# Side-chain choices in a minibinder against an archaeal SufBD protein

An exposed β-strand poses a particular chemical problem. Its backbone offers hydrogen bonds to almost any strand that can lie alongside it, so a selective partner must also fit the surrounding side chains. At this site, those range from alanine and proline to leucine, serine and charged groups.

The target is an archaeal SUF system FeS cluster assembly SufBD core domain-containing protein, and the binder has 67 residues.

Target sequence: MVIIMSGDVQQYSVISVPNRSDHLWRYTSWQSVHPTGDLLEVPIIPVAEIRLLNLDGTLPPSEVTFRPALPQDLEDLSSNALSTSEISSVFLREVAAGRAHLLDIPSGWVGGQPLMIEVNALGATSIQHLLINVGKEAQFELTTAIRGKADWFGFLREISVGKGAIFRDLIYNRLSSTSTFVRNEGVEISRDALFNGATLSLGGGRLKTDLRHELLGSGAELSLHVGVHGNGQRRDDHHFVINHPVGQNQSKLVMHSACDGRSKNVGTGRLIIAEGAQSCDAGQVFKNLLLSDKAEADSIPELEVFADDVSAAHGAASAPLDPEQLFYLESRGLGPQMAKDLLTEGFLMDAFTGFKSESLVNYLRTRLLVHLDCDLLE

Starting binder: MKVTVDFKSDTEVNIVVVFDNGAFAPYFIATTSPKTTHRVGAGDVVIDVYYKDGKIRVEIIPREEAR

Predicted starting complex, target first:
């Protein structure tokens, strides 16, 4: 029997509950996203139902490995991008309790159509832990479609993108509007590799995410594209960390949020450029569309630059729905809700301009139109 | 660290943060929403950009005093 010990990862029981002075927890309390609200408890939570398909629903290629993780997989593929002491990261690891699934893409494999992971969050609470290993020079596309009616869903991903690999990845969230969704993710991007990540977040009622990315070599490229539609009393708190420990690579984060009803969205982008990380190019764009006078949105770009000769550009824009555009569409015969939905669709789809998968962009656009009840025009 | 604030209009501001090591970060912020705050973290300060009474506003707050 091999006993695998991680001396770096703290136990949940010794971690102090964070307060608002912690950057990650300034806008969301840990208590509000804990599955029971009893902060001493790490409850037993069943794993979600999970399967792998091609995007068209056919059986996946035999070259791709998709199976329950073994202890060796957890040891070998543990992400250094995740914190060993951050309370939600540690909590999700303890809840998952090693019950991960492995997606292993062999070196040099060039995928055909996109793959699809279907995740069904059933029961009162549900957890899913994914290990994704992308072999060097592999090229493929993946969507993970998340559904279900769980009151609480925890999602932990640890992703390694091998040297020269190209990975285009979509998360599609269609959880019940009453779900609390806690998502943590660590992504390591090797030399000359590309991680082109997208999130379309349409489900859930209270969302807390912490997505951490490490550009580990020269020529690495990270591009993140996020679209959020909020309604009702929905609360979103999305936190991104992009770390450039070495130079000569690039990153981009684009987040668009369309907030309706009494919903509130917070988007935080931490960019860290380490000492000696010369010639990095980084940018962040946060756009917020306020669809009602009761909706709110905040954008929090944070820049930590320790290298000279680096510039990082950030853009932000926030506005209500343009009444002249709405009136124009209505005067052309669209009902008021259809006109609003078309403008909302256009705004959110603009976030995905840099997501370079035609198949997955078509997929997410279709899902957005269904969500907005506009699919009859497409 | 130096912060330059350039109001381009009632709804648009350009902010440049120049760090002591010579790095700089430009921020291009446009808002007409009173329900939105754009918070720029910059060393020992945060810079809040929001829209109130028909104008874009900028407040520079010591990080330890930021809410």
């Amino acid at each position: 029997m091999v006993i695998i010990m991680s001396g770096d990862v703290q136990q949940y029981s010794v971690i102090s509950v964070p307060n608002r002075s912690d950057h990650l927890w300034r806008y969301t309390s840990w208590q509000s996203v804990h599955p029971t609200g009893d902060l001493l408890e790490v409850p037993i939570i069943p794993v979600a139902e999970i399967r792998l398909l091609n995007l068209d629903g056919t059986l996946p290629p035999s070259e791709v490995t998709f199976r329950p993780a073994l202890p060796q997989d957890l040891e070998d593929l543990s992400s250094n991008a995740l914190s060993t002491s951050e309370i939600s990261s540690v909590f999700l690891r303890e809840v998952a309790a090693g019950r991960a699934h492995l997606l292993d893409i062999p070196s040099g494999w060039v995928g055909g159509q996109p793959l699809m992971i279907e995740v069904n969050a059933l029961g009162a609470t549900s957890i899913q832990h994914l290990l994704i290993n992308v072999g060097k020079e592999a090229q493929f596309e993946l969507t993970t479609a998340i559904r279900g009616k769980a009151d609480w869903f925890g999602f932990l991903r640890e992703i390694s993108v091998g040297k020269g690999a190209i990975f285009r990845d979509l998360i599609y969230n269609r959880l019940s509007s009453t779900s609390t969704f806690v998502r943590n993710e660590g992504v390591e991007i090797s030399r000359d590799a590309l991680f082109n990540g997208a999130t379309l977040s349409l489900g859930g009622g209270r969302l807390k995410t912490d997505l951490r990315h490490e550009l580990l070599g020269s020529g690495a490229e990270l591009s993140l594209h996020v679209g959020v539609h909020g309604n009702g009393q929905r609360r979103d708190d999305h936190h991104f960390v992009i770390n450039h420990p070495v130079g000569q690579n690039q990153s981009k984060l684009v987040m668009h949020s369309a907030c309706d009803g009494r919903s509130k969205n917070v988007g935080t982008g931490r960019l860290i450029i380490a000492e000696g990380a010369q010639s990095c190019d980084a940018g962040q764009v946060f756009k917020n569309l306020l669809l009602s006078d009761k909706a709110e949105a905040d954008s929090i770009p944070e820049l930590e630059v320790f290298a000279d000769d680096v510039s990082a550009a950030h853009g932000a824009a926030s506005a209500p729905l343009d009444p002249e555009q709405l009136f124009y569409l209505e005067s052309r015969g669209l009902g008021p809700q259809m006109a609003k939905d078309l403008l909302t669709e256009g705004f959110l789809m603009d976030a995905f301009t840099g997501f370079k998968s035609e198949s997955l962009v078509n997929y997410l656009r279709t899902r957005l139109l269904v969500h907005l009840d506009c699919d009859l025009l497409e | 660290m130096k912060v330059t604030v350039d109001f381009k209009s009632d709804t648009e501001v350009n902010i440049v943060v120049v760090f002591d090591n010579g790095a700089f970060a430009p921020y291009f912020i446009a808002t007409t929403s009173p329900k939105t705050t754009h918070r720029v973290g910059a060393g020992d300060v945060v810079i809040d950009v929001y829209y109130k009474d028909g104008k874009i506003r900028v407040e520079i707050i010591p990080r330890e005093e930021a809410r």

Every structure and binding outcome here comes from computation rather than measurement.

In the starting model, binder strand 3 pairs with target residues H314 to S318, while strand 4 pairs with target A297 to P301. Each variant is built on, and compared with, the best design so far, called the baseline. Mutations always refer to the binder.

## Variant 1: Y27Q

With Y27Q, the binder is predicted to hold the target far more loosely than the baseline does. Binder Y27, on strand 3, rests against target P301 and H314, bridging the two target segments. Glutamine replaces its broad aromatic face with a flexible polar chain, which probably cannot do that job. The variant cannot be placed reliably on the target, so its contacts are unknown. Tyrosine stays.

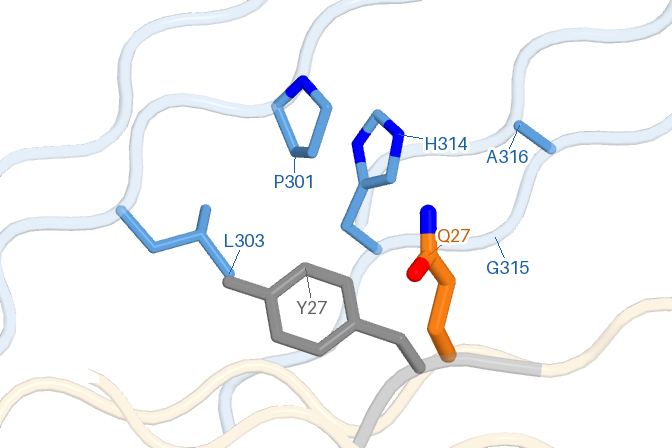
Y27Q near target P301, L303 and H314, with the old side chain in gray, the new one in orange and target residues in blue. The close-ups each come from a single predicted structure, whose polar contacts are dashed; the text goes by what most predictions agree on, which may be fewer bonds.

## Variant 2: H38I

If H38I is applied, predicted binding rises sharply. On strand 4, binder H38 contacts target S299 and A316 and hydrogen-bonds to target S318. Isoleucine retains only the A316 contact. A hydrophobic, β-branched residue plausibly suits both the strand and the alanine methyl group better than histidine does.

Elsewhere, binder N21 and G41 gain hydrogen bonds to the backbones of target A307 and L303, respectively, while binder I29 and S33 lose some packing. The benefit may therefore come partly from longer strand pairing. H38I enters the baseline.

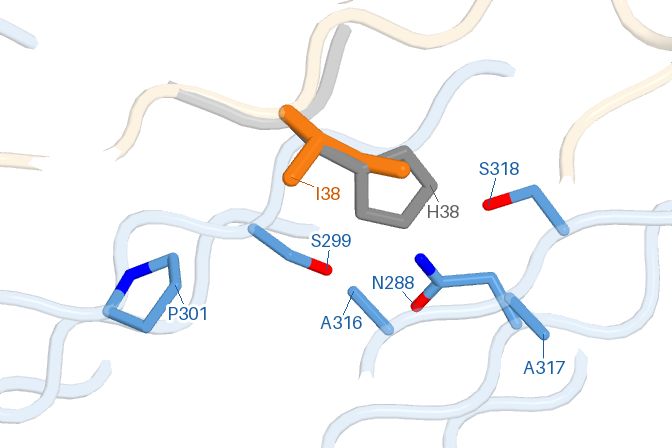
H38I among target S299, P301, A316 and S318.

## Variant 3: P26M, Y27T and T37N

Together, P26M, Y27T and T37N reduce predicted affinity. On strand 3, binder M26 gives up proline's packing against target A313 and adds a backbone hydrogen bond to target A312. Binder T27 still touches target H314 but no longer reaches P301. On strand 4, binder N37 preserves the backbone bonds to target D298 and S299.

Binder F19 also loses target L303, although binder N21 and V40 gain contacts. Removing the ring at position 27 is a reasonable suspect given Y27Q, but no mutation is isolated here. None is kept.

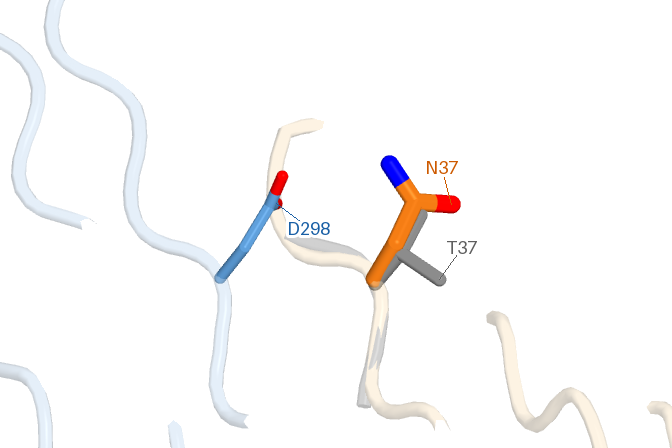
T37N beside target D298.

## Variant 4: K35N

K35N appears to have little effect on modelled binding. In the loop before strand 4, either residue lies against target E296 and shares a backbone hydrogen bond with target A297. Asparagine adds bonds to the backbones of target D293 and A295. Meanwhile, binder S33 regains target L290 and binder N21 loses its bond to target A307. The new hydrogen bonds may merely replace ones made with water. The baseline keeps lysine.

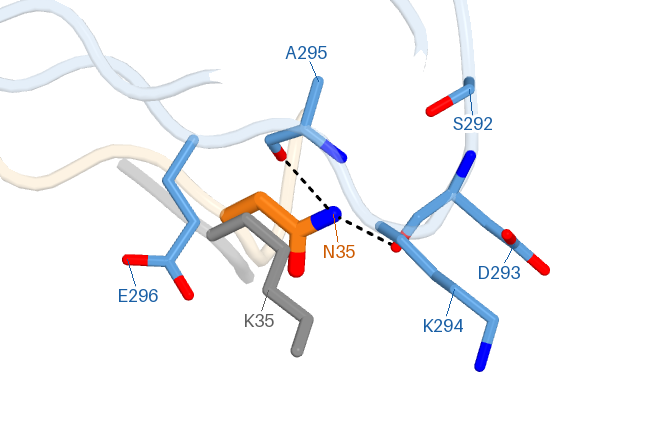
K35N alongside target residues S292 to E296.

## Variant 5: F19L

The F19L variant is computed to be a looser binder than the baseline. From strand 2, binder F19 covers target L303 and V305, whereas leucine only grazes V305. Both side chains are hydrophobic, so the difference likely lies in the ring's reach and surface area. Phenylalanine is retained.

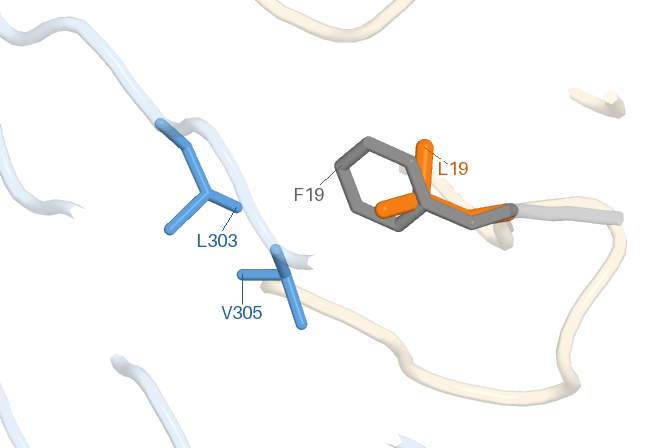
F19L opposite target L303 and V305.

## Variant 6: A23R

If A23R is introduced, binding is expected to fall. Binder A23, on strand 3, makes only glancing contact with target V305, A307 and D308. Arginine lies along that whole stretch and hydrogen-bonds to the backbone of target F306. These added contacts do not explain the decline, though confining a long, charged side chain may carry a cost. Alanine stays.

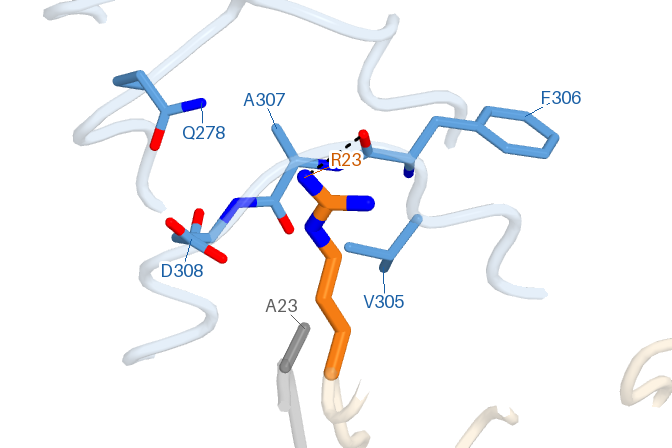
A23R near target V305, F306, A307 and D308.

## Variant 7: R39Q

The R39Q mutation lowers predicted affinity. Binder R39, on strand 4, sits close to target R26, so removing its positive charge might seem helpful. Glutamine also preserves the backbone bond to target S299 and the packing against target I300, and binder N21 gains contact with target D308. The contacts leave this loss unexplained, and arginine remains.

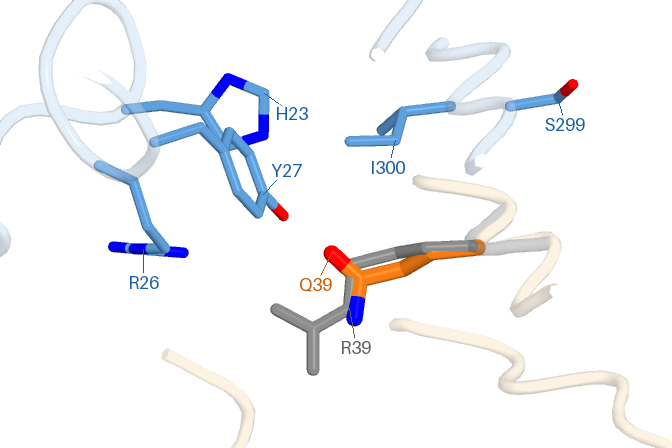
R39Q with target R26, S299 and I300.

## Variant 8: T32N

T32N appears to leave computed binding about the same. Binder position 32, in the loop after strand 3, makes a backbone hydrogen bond with target S318 in both models. Because that bond uses no side-chain atoms, one small polar residue can apparently stand in for another. The baseline is unchanged.

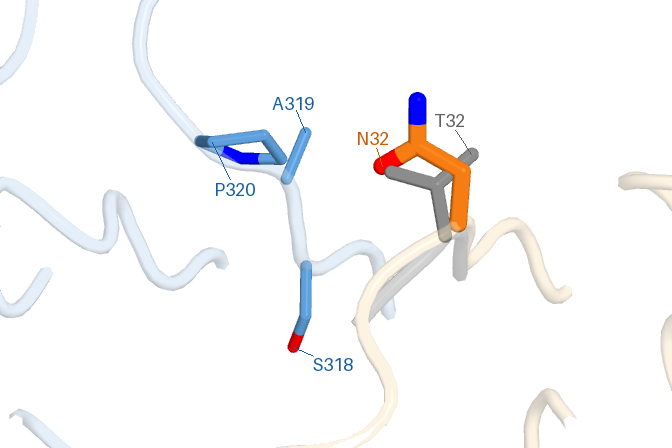
T32N next to target S318, A319 and P320.

## Variant 9: A23F

A23F yields a much looser binder in the prediction. Alanine sits at the edge of target V305, A307 and D308, but phenylalanine meets target L290 and S318 because the binder docks differently. The original arrangement may have no room for a rigid ring. Together with A23R, this suggests that position 23 should stay small. The mutation is dropped.

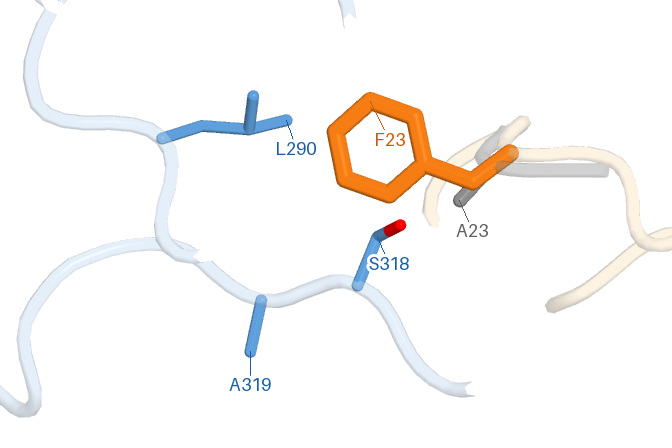
A23F near target L290, S318 and A319, with the old binder superimposed on the variant's pose.

## Variant 10: N21S

With N21S applied, predicted binding stays roughly flat. This binder loop residue hydrogen-bonds to the backbone of target A307 as either asparagine or serine, and serine also nestles against that alanine. Either short polar group seems adequate, and the baseline keeps asparagine.

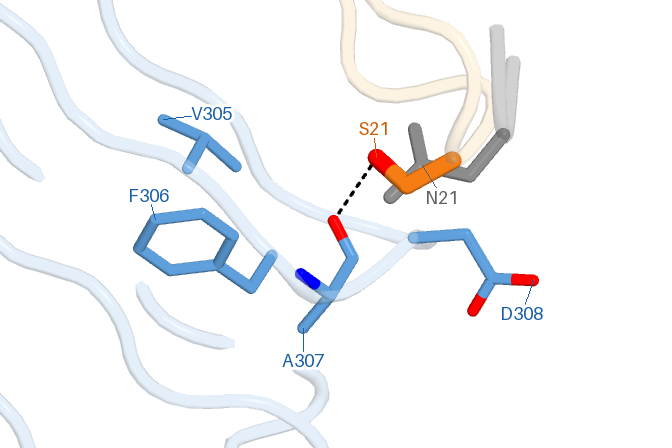
N21S beside target residues V305 to D308.

## Variant 11: T36S

The T36S mutation enhances predicted affinity. On strand 4, binder T36 hydrogen-bonds to the backbone of target A297 and presses against target A297 and S318. Serine keeps that bond and trades the packing for a hydrogen bond to S318.

Removing the methyl group may let the hydroxyl orient better and its neighbours settle closer. Consistent with this, binder S33 now contacts target L290, and binder I38 reaches target P301. T36S joins H38I in the baseline.

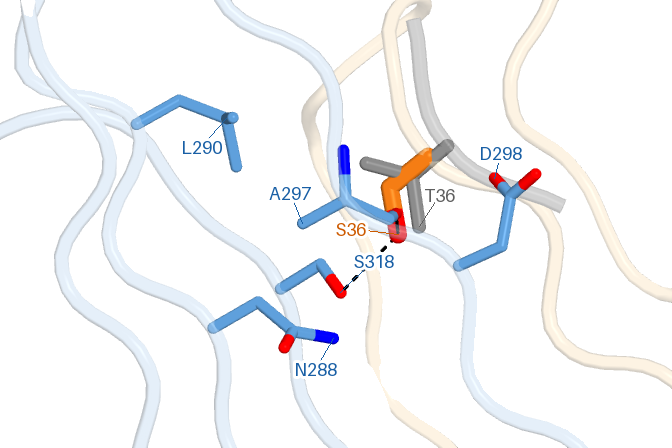
T36S among target L290, A297 and S318.

## Variant 12: T32F

T32F appears to impair modelled binding. The backbone bond to target S318 survives, and the ring adds packing against target A319 and P320, so the contacts alone do not account for the result. Since asparagine is tolerated, this binder loop may prefer a small polar residue to a bulky hydrophobic one. Threonine stays.

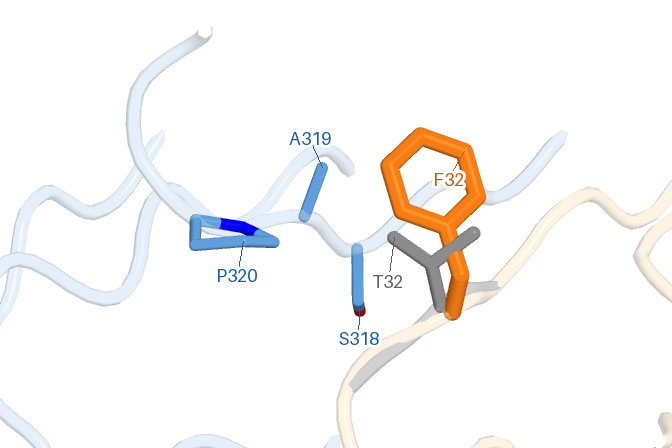
T32F beside target S318, A319 and P320.

## Variant 13: F19I, N21S and A30W

The variant combining F19I, N21S and A30W is predicted to bind far more loosely than the baseline. Binder I19 loses phenylalanine's hold on target L303 and V305. Binder position 21, only skimming target V305 to D308 in this baseline, keeps just a faint contact with D308. On strand 3, binder W30 retains alanine's backbone bond to target A316 but loses the one to S318.

Tryptophan's bulk may disrupt strand pairing, and the loss at position 19 echoes F19L. N21S alone is neutral on the earlier baseline, but the blame here cannot be apportioned. All three are discarded.

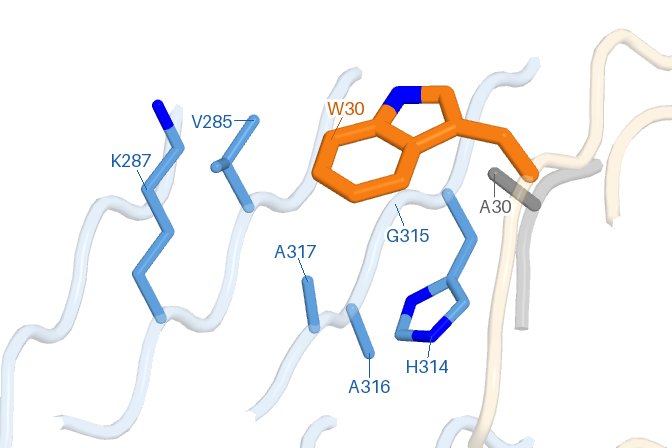
A30W near target V285, K287 and H314 to A317, with the old binder superimposed on the variant's pose.

## Variant 14: Y27F, K35N and G41E

If Y27F, K35N and G41E are applied together, predicted binding goes up. Binder F27 keeps tyrosine's contacts with target P301 and H314 and adds L303, a nonpolar neighbour that may suit a ring without a hydroxyl. Binder N35 again bonds to the backbones of target D293 and A295.

On strand 4, binder E41 preserves glycine's backbone bonds to target P301 and L303, lies against target I300 and E302, and forms a salt bridge with target R26. It also brings its negative charge close to that of E302.

Elsewhere, binder A25 and I29 gain packing against target A312 and A316, respectively. Binder I38 loses target P301, and binder R63 loses its salt bridge to target E302. The earlier neutrality of K35N points toward the other two mutations, but neither is tested alone. All three are carried forward.

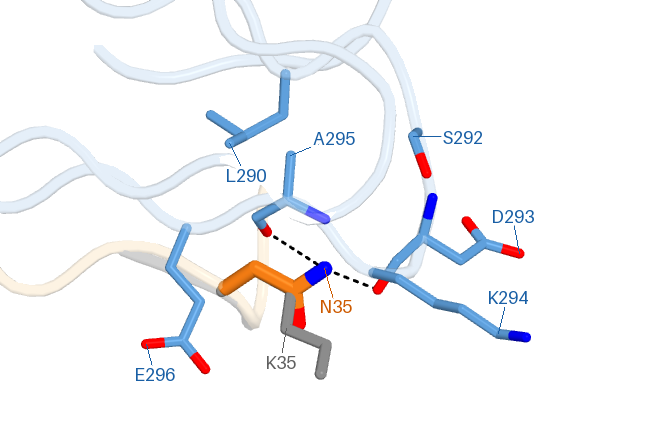
K35N with target L290 and S292 to E296.

## The resulting design

The best design is variant 14, which carries Y27F, K35N, T36S, H38I and G41E. It is predicted to bind far better than the starting binder, and its interface is modelled with confidence.

Final binder: MKVTVDFKSDTEVNIVVVFDNGAFAPFFIATTSPNSTIRVEAGDVVIDVYYKDGKIRVEIIPREEAR

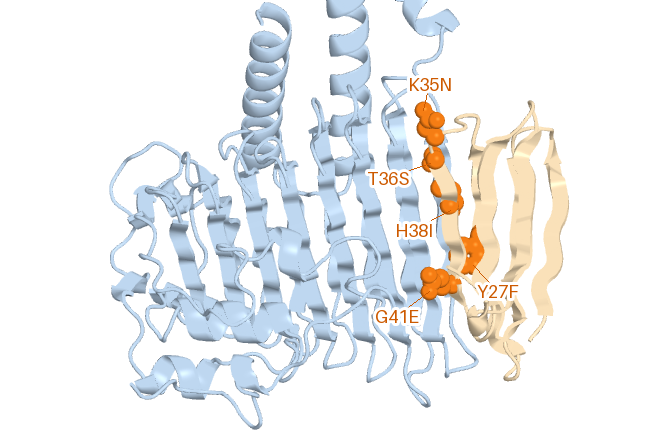
The whole final complex, with the target in pale blue, the binder in pale orange and side chains that differ from the start as orange spheres.

## What this target wants from a binder

The predictions favor sustained backbone pairing, with binder strand 3 along target H314 to S318 and strand 4 along target A297 to L303. Aromatic rings at binder positions 19 and 27 cover the patch formed by target P301, L303, V305 and H314. On strand 4, the models prefer a small hydroxyl at 36 facing target S318, hydrophobic isoleucine at 38 over target A316, and arginine rather than glutamine at 39. Glutamate at 41, facing target R26, is supported only as part of a combination.

Binder loop positions 21, 32 and 35 tolerate the polar exchanges tried. The predictions argue against removing either aromatic ring and against adding bulk at 23, 32 and possibly 30, even when the larger side chain touches more of the target.